The target was Cas2 from Gammaproteobacteria, a CRISPR-associated endonuclease of the family that helps bacteria acquire new spacers.

Target sequence: MDKPLWLISYDVSHPKRLRRIYQYCSQNGWPLQKSVFVFALNKAEKAQACQELIDLLDSDEDKLLCIPFNPTAGSFHLMPPTDLVIAHDDPRLARFVQ

Its site was a mostly helical surface, engaged by an antibody Fv with these starting sequences: VH: EVQLQESGAELMKPGASVKISCKATGYTSSAYVMEWIKQRPGHSLEWIGEILTALGSIYYNEKVKGKVTFTADASSNTAYMQLSSLTSEDSAVYYCARDNYIDEYWGQGTTLTVSS VL: DIELTQSPATLSVTPGDSVSLSCRASQSVKKFLHWYQQKSHESPRLLIKYANRLMSGIPSRFSGSGSGTDFTLSINSVETEDFGVYFCQQDNEYPDTFGGGTKLDIK

Predicted starting complex, target first:
Amino acid sequence: MDKPLWLISYDVSHPKRLRRIYQYCSQNGWPLQKSVFVFALNKAEKAQACQELIDLLDSDEDKLLCIPFNPTAGSFHLMPPTDLVIAHDDPRLARFVQ
Amino acid sequence: EVQLQESGAELMKPGASVKISCKATGYTSSAYVMEWIKQRPGHSLEWIGEILTALGSIYYNEKVKGKVTFTADASSNTAYMQLSSLTSEDSAVYYCARDNYIDEYWGQGTTLTVSS
Amino acid sequence: DIELTQSPATLSVTPGDSVSLSCRASQSVKKFLHWYQQKSHESPRLLIKYANRLMSGIPSRFSGSGSGTDFTLSINSVETEDFGVYFCQQDNEYPDTFGGGTKLDIK
């Protein structure tokens, strides 16, 4: 079954928290670029992932963004650090749409 | 089934340098941290530091600053720890460990003996 | 550096006894406290991650509890294969630190 895709981005300056959130996101999602990941999560999985991410962060110092990931025509990704490029019809994106 | 294989035991003289290797085989994730841990006989475990090449991050315990250097070769899935200016205090078992948030794997340990 | 104080230093028990091993941190490590078992001449084995998460393949007689500064490893009905040294470790802050260990001896 296809799960909804989510873009998760964080801004964490503390080295230990940064290492830990990077490991969590890399284990459970796909890196798009530094501090930006794509996750495939149903409703229950998203609730659990959000709680784990909140537990890894400091509410006073850190930032987290979680929004639906649904690239359309006109989306682009300049100078991608990975082979994943955001384009509506890019075949490399296909593993996130499925 | 990640496996970590360390280089073999070393007998070294004071003042020398040694390079201990830790090769990972099996499933690999780019999100792992390679950690190095020292254990002197009859003592607890001591964290030496860690390397995460995906972020370009290296952290050393301040107690080993200037003695230890971490490197890694991604093409061979091998991490290295170099110890310089060896003394008898460096005689210990050295472990590598790989942490990917969910699981943790340990090498078998490398025994280093420094004697004059 | 965060100091971890383990007690008791040594604990002698008969198989079938239930035991608790203590680890106290000098400052909060939140849930980032882990428990290891090390048998003679072996690498440490991770038992409990994040205070209370039992690792795959570890017998259910092991459990962990606590948060912040006070943590406990519990072994219900100790078996002969459980003897060895138990370490706690924190990785909430750099540098990671280990406790001094608790030696579990079987009477």

Numbering is sequential along each chain rather than by an antibody scheme. Binder residues are marked heavy or light, and all others belong to the target. In the starting model, basic K16 and R19 met acidic binder side chains, while Y22, Y24 and L56 met hydrophobic ones. All structures and binding effects described here were computed, not measured.

The first candidate, heavy Y101F, was predicted to bind more weakly than the starting design, which remained the running best. Heavy Y101 in CDR-H3 had rested against Q23, Y24 and L56. The variant could not be placed reliably, so a role for the missing hydroxyl was only an inference.

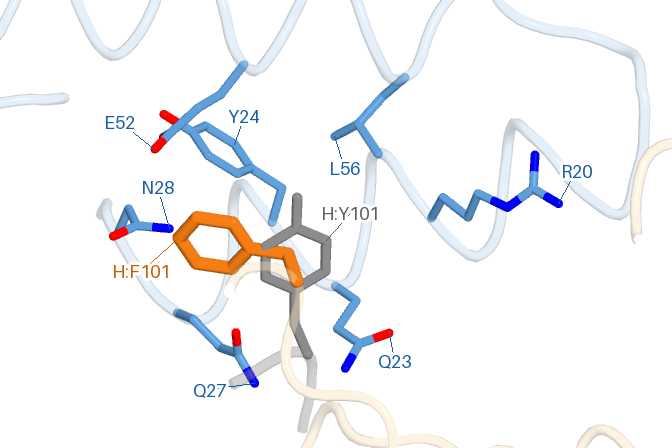
Heavy Y101F near Q23, Y24 and L56, with the old side chain gray, the new one orange and target residues blue. Only one of the repeated predictions is pictured each time, with dashes for its possible hydrogen bonds; the text follows the consensus of the predictions, so the two can differ.

Heavy A31Y + light D91Y was predicted to diminish binding. Heavy A31 had touched S26, while light D91 lay against K16 and made a backbone hydrogen bond to R20. Tyrosine may have been too bulky at either position, but no dependable model emerged to show this.

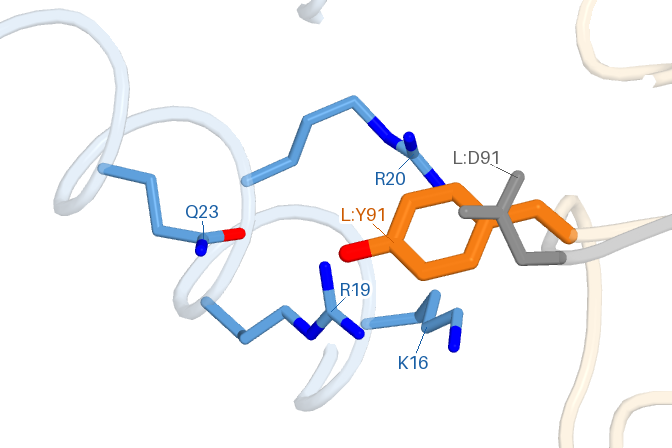
Light D91Y laid onto the earlier pose, beside K16, R19, R20 and Q23.

Light K31F + light E93D was predicted to be neutral and was not kept. The phenylalanine in CDR-L1 packed against D55, which the lysine had only grazed, and the shorter acid in CDR-L3 preserved a hydrogen bond to H14.

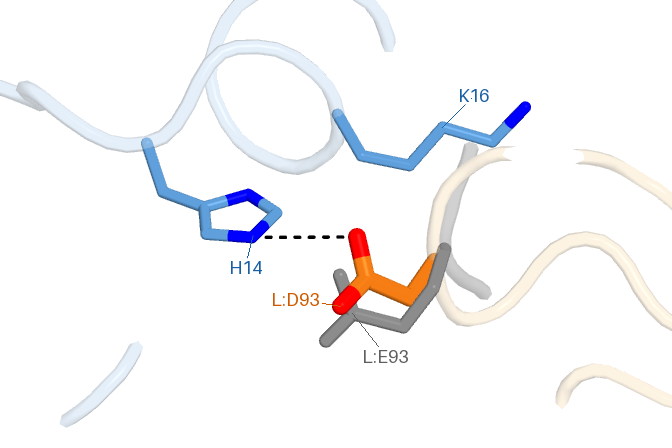
Light E93D beside H14 and K16.

Heavy S29Y + light Y94W left predicted binding about the same and was set aside. The tyrosine settled against Q27, and the tryptophan reached R19 as well as P15 and K16. Among other rearrangements, the salt bridge from heavy E35 to R19 disappeared, so gains and losses may have cancelled.

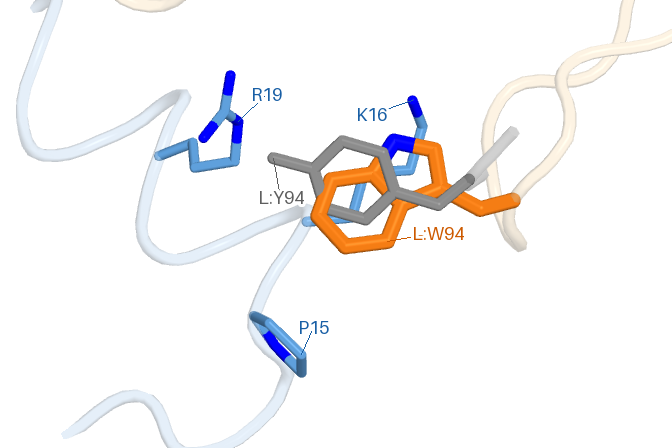
Light Y94W with P15, K16 and R19.

Heavy E50L + heavy L52V was predicted to be strongly deleterious. In CDR-H2, the glutamate had formed a salt bridge with R19 and the leucine had leaned on Y22. Removing a charge partner of R19 was a plausible cause, although the binding mode was uncertain and neither change was tried alone.

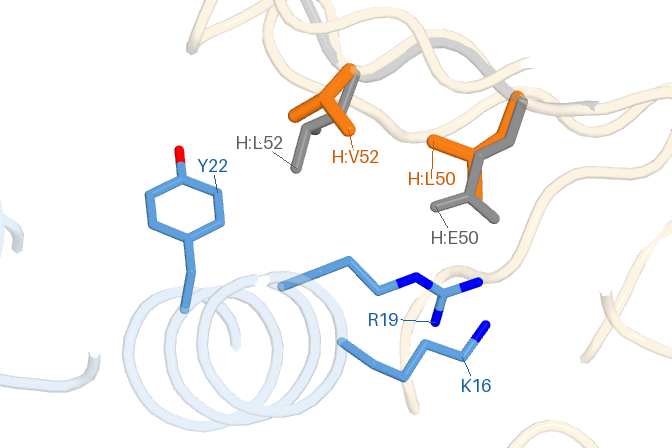
Heavy E50L + heavy L52V laid onto the earlier pose, near K16, R19 and Y22.

Heavy V33A + light E93D was predicted to bind more tightly and became the running best. The alanine in CDR-H1 only brushed R19 and Q23, where valine had packed, and the aspartate kept the hydrogen bond to H14. Since light E93D had appeared in a neutral pair, relief of crowding by alanine was possible, but unproven.

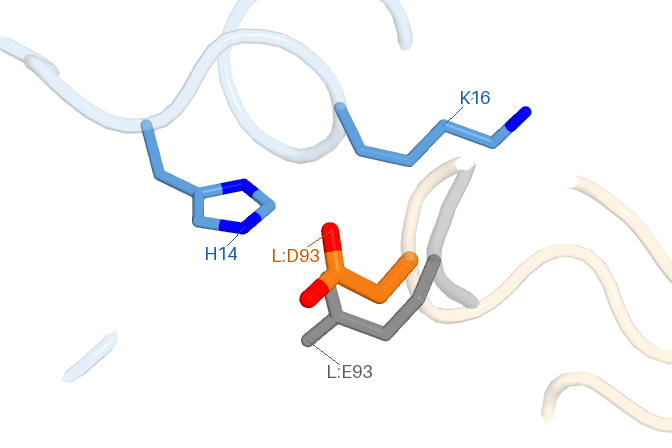
Light E93D with H14 and K16.

Light Y94Q was predicted to weaken binding. The tyrosine had covered P15 and K16, whereas glutamine scarcely reached P15, and light F32 lost its packing against R20. New salt bridges elsewhere apparently did not make up for the broad aromatic surface.

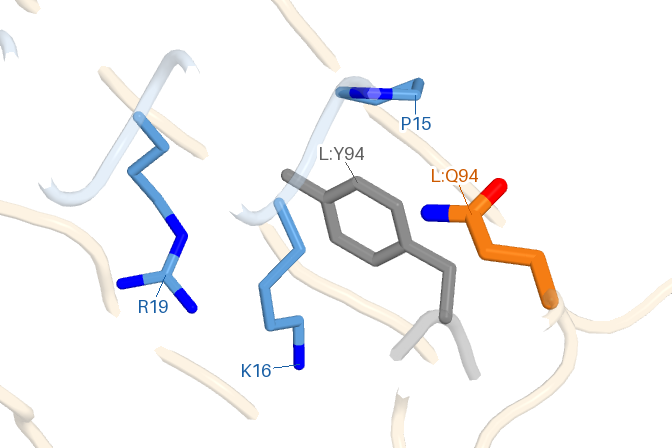
Light Y94Q near P15, K16 and R19.

For heavy A31I + heavy I102L, the prediction was weaker binding. Heavy I31 added contact with S26 but lacked the backbone hydrogen bond to Q23 that alanine made in the running best. Heavy L102 largely withdrew from Q27, and heavy Y101 came off Q23, suggesting a looser hold on these glutamines.

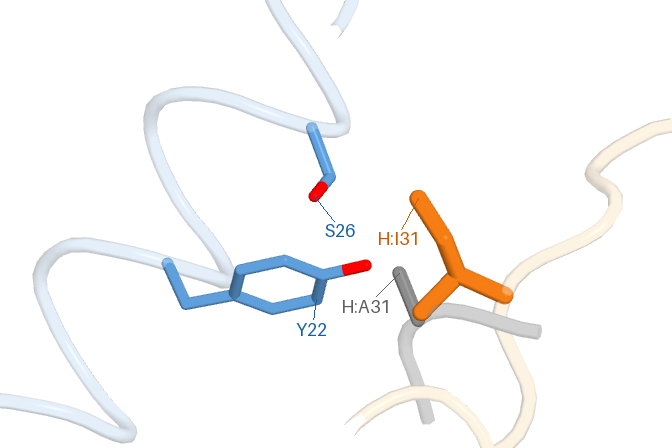
Heavy A31I beside Y22 and S26.

Heavy S30D + light N92D was predicted to be neutral, and the running best stood. Heavy position 30 stayed at the fringe of Y22. Light D92 exchanged a backbone hydrogen bond to R20 for a salt bridge, perhaps an even trade.

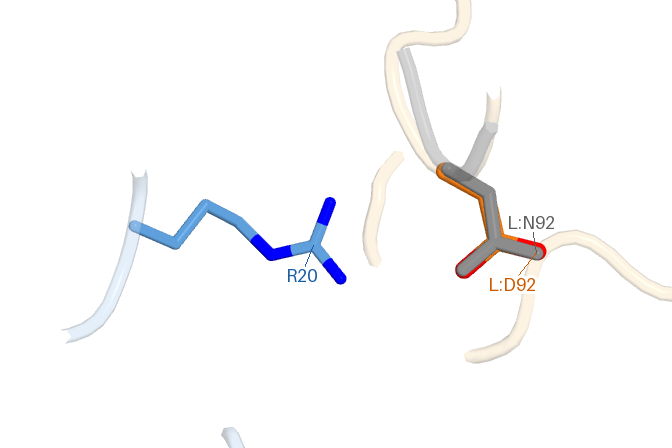
Light N92D beside R20.

Heavy I58V + heavy N100S had little predicted effect and was not retained. Heavy position 58 made no lasting target contact with either side chain. The serine hydrogen-bonded to Q27, which asparagine had only skimmed, but such a bond may gain little over one to water.

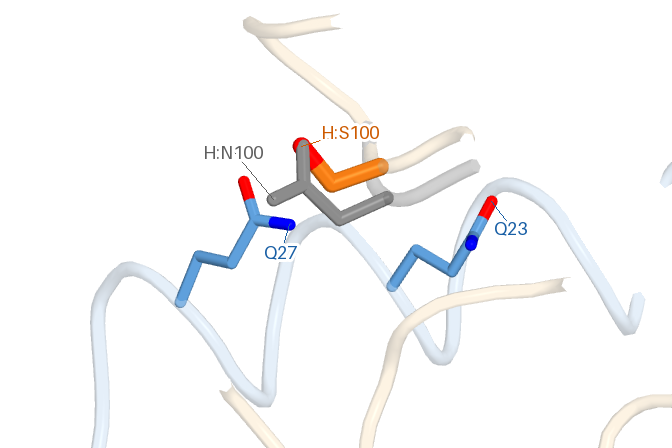
Heavy N100S with Q23 and Q27.

Heavy D99K was predicted to boost binding greatly and was carried forward. This CDR-H3 charge reversal gave up a salt bridge to R19 and kept the backbone hydrogen bond to Q23, while heavy E50 gained a salt bridge to K16. Lysine may have eased repulsion among the binder's clustered acids, but the contacts alone did not explain so large an effect.

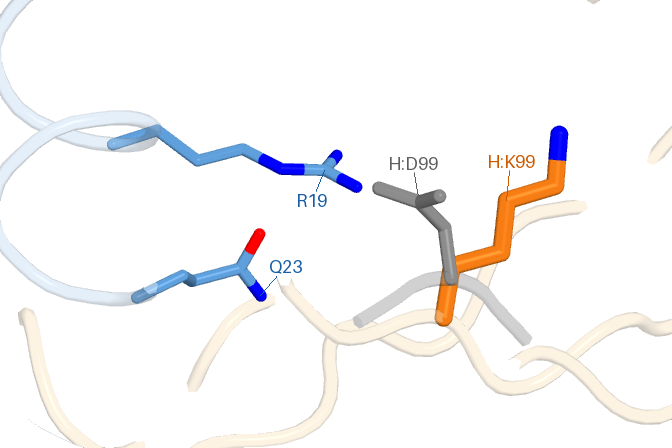
Heavy D99K near R19 and Q23.

Heavy A54E + light K31M was predicted to be deleterious. Heavy position 54 still packed against Y22, but methionine could not replace the salt bridge that light K31 now made with E52. The hydrogen bond from heavy Y101 to E52 also vanished. Leaving that acid without these partners may have mattered, though a cost from the new glutamate could not be excluded.

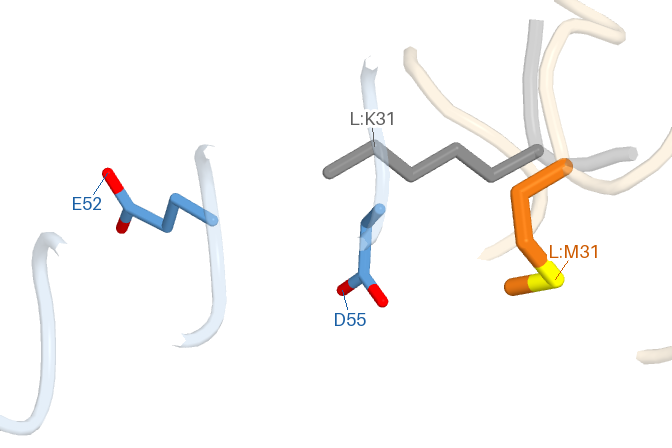
Light K31M near E52 and D55.

Heavy I102Y + light N92D was predicted to be beneficial and became the running best. Where isoleucine had hardly met Q27, tyrosine packed against Q27 and N28, with a backbone hydrogen bond to the former and a hydrogen bond to the latter. Heavy N100 and heavy D103 also engaged Q27. Light D92 added a salt bridge to R20, this time keeping its backbone hydrogen bond, so both changes could have contributed.

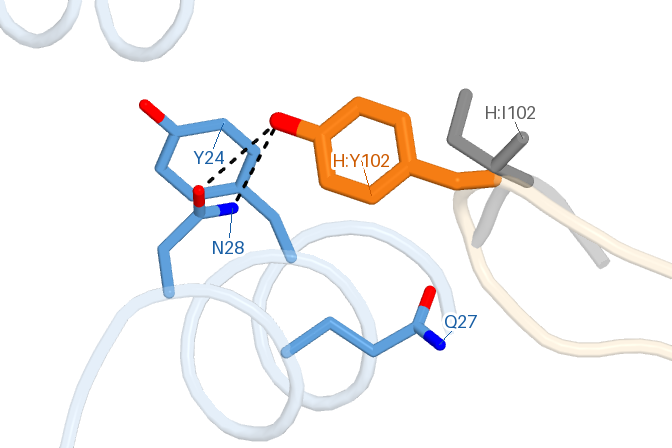
Heavy I102Y with Y24, Q27 and N28.

Heavy Y101W + light D92N was predicted to bind more weakly. Tryptophan extended the packing to R20 but lost the hydrogen bond to E52, and asparagine surrendered the salt bridge to R20. The larger ring seemingly could not offset these polar losses.

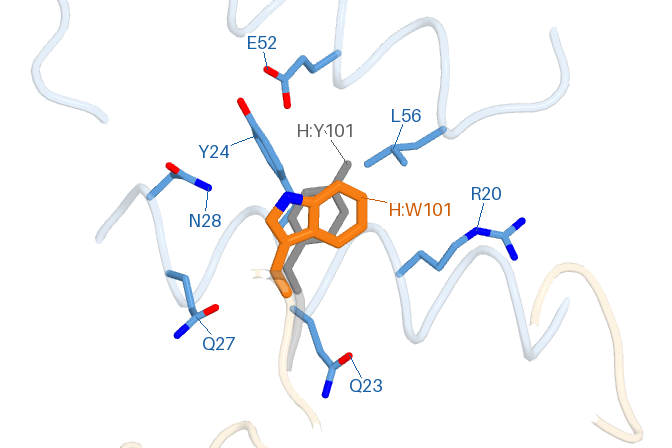
Heavy Y101W among R20, Q23, Y24, E52 and L56.

Predicted binding was essentially unchanged by light R53N, which was not adopted. The CDR-L2 arginine had only grazed E52, and asparagine made no stable contact. Heavy Y101 and light K31 lost their bonds to E52 while heavy Y102 gained contact with R95, suggesting that those bonds were not indispensable.

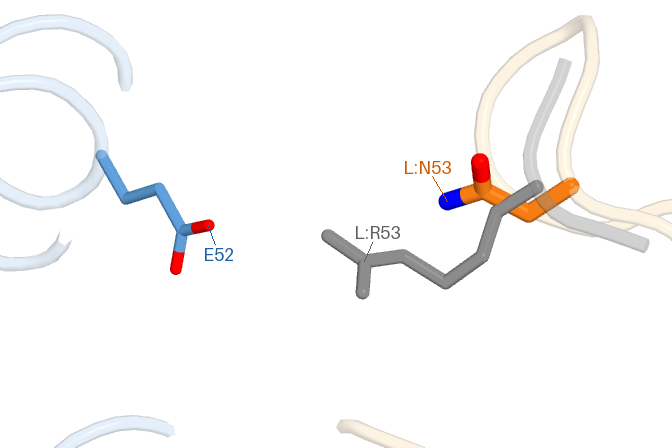
Light R53N near E52.

Heavy D103P was predicted to diminish binding sharply. The hydrogen bond to Q27 was lost and the binder shifted on the target, with heavy E35 leaving R19 and heavy E50 leaving K16, both pairing with R20. Proline restricts the backbone and may have distorted CDR-H3.

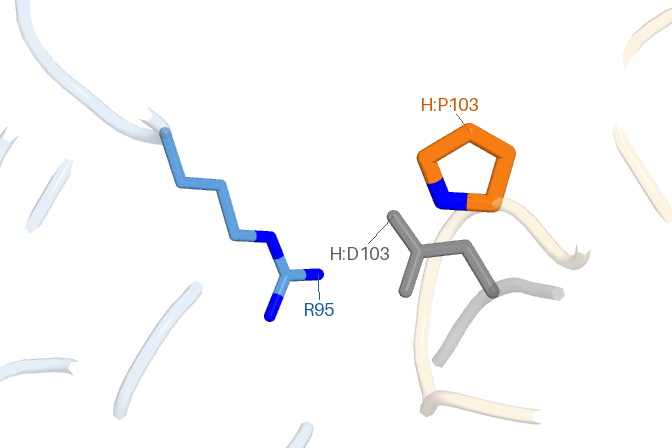
Heavy D103P with target R95, the old binder laid onto the new pose.

With heavy Y101N + heavy Y102F, binding was predicted to be weaker. Asparagine made backbone-mediated hydrogen bonds with R20 and Q23 but gave up the packing against Q23, Y24 and L56. Phenylalanine lay against Y24 and Q27 without bonding to N28. Both the missing ring and the missing hydroxyl were plausible causes.

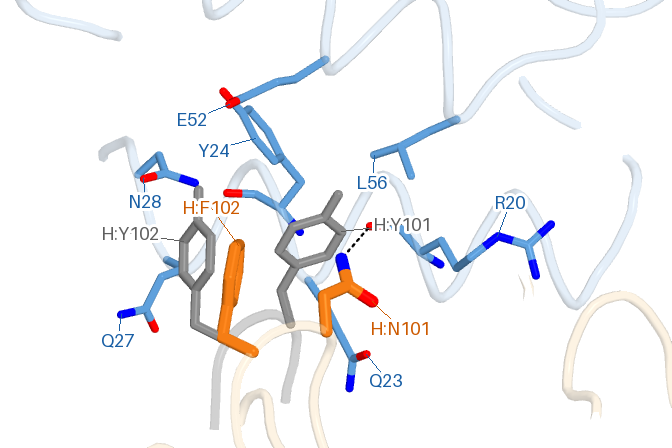
Heavy Y101N + heavy Y102F among Q23, Y24, Q27, N28 and L56.

Heavy L52Q + heavy D103H was predicted to bind far more weakly. Glutamine made only glancing contact where leucine had packed against R19, and histidine lost the hydrogen bond to Q27. The salt bridge from heavy E35 to R19 also broke, and new hydrogen bonds elsewhere apparently did not compensate.

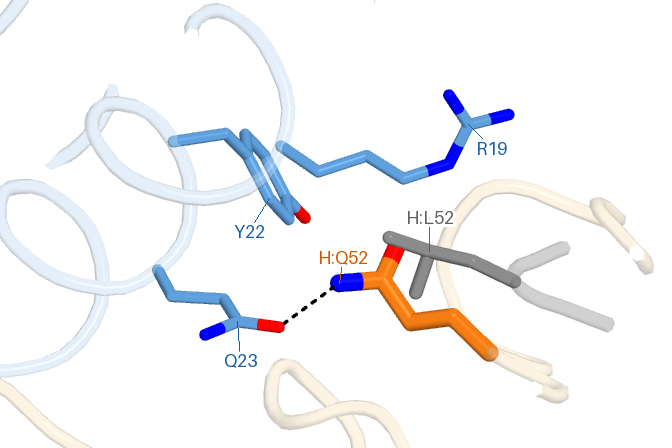
Heavy L52Q beside R19, Y22 and Q23.

The best design overall carried heavy V33A + heavy D99K + heavy I102Y + light N92D + light E93D. It was predicted to bind far more tightly than the starting design, and its interface was modelled with confidence.

Final sequences: VH: EVQLQESGAELMKPGASVKISCKATGYTSSAYAMEWIKQRPGHSLEWIGEILTALGSIYYNEKVKGKVTFTADASSNTAYMQLSSLTSEDSAVYYCARKNYYDEYWGQGTTLTVSS VL: DIELTQSPATLSVTPGDSVSLSCRASQSVKKFLHWYQQKSHESPRLLIKYANRLMSGIPSRFSGSGSGTDFTLSINSVETEDFGVYFCQQDDDYPDTFGGGTKLDIK

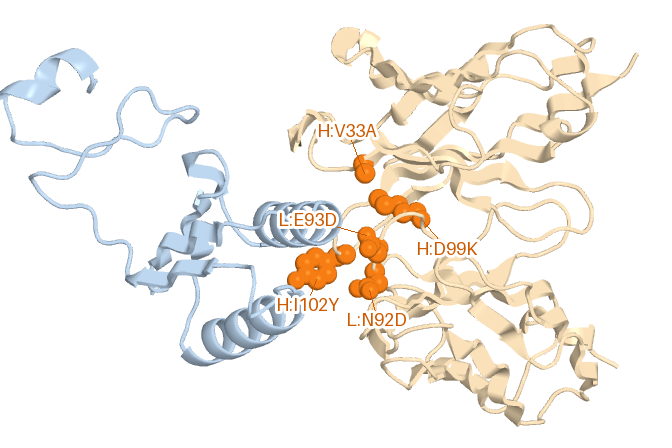
The final complex, with the target pale blue, the binder pale orange and side chains that differ from the start as orange spheres.

Taken together, the predictions favored acids facing the target's basic patch: heavy E35 and heavy E50 at R19, heavy E50 and light D96 at K16, and light D92 at R20. More negative charge was not always preferred, since lysine in place of aspartate at heavy 99 gave the only gain traced to a single change. They also favored tyrosines, which combine a flat packing surface with hydrogen bonding, at heavy 101 against Q23, Y24 and L56 and at heavy 102 against Q27 and N28. An aromatic ring suited light 94 over P15 and K16. The best model also had leucine at heavy 52 against R19, a small residue at heavy 33 and lysine at light 31 opposite E52.

The predictions argued against replacing heavy Y101, even with phenylalanine, removing the ring at light 94, or putting proline in place of heavy D103. Less certainly, because the changes came in pairs, they disfavored bulk at heavy 31 or light 91 and the replacement of heavy E50 or heavy L52. Added packing at the rim, against D55 or from heavy 29, brought no evident predicted gain.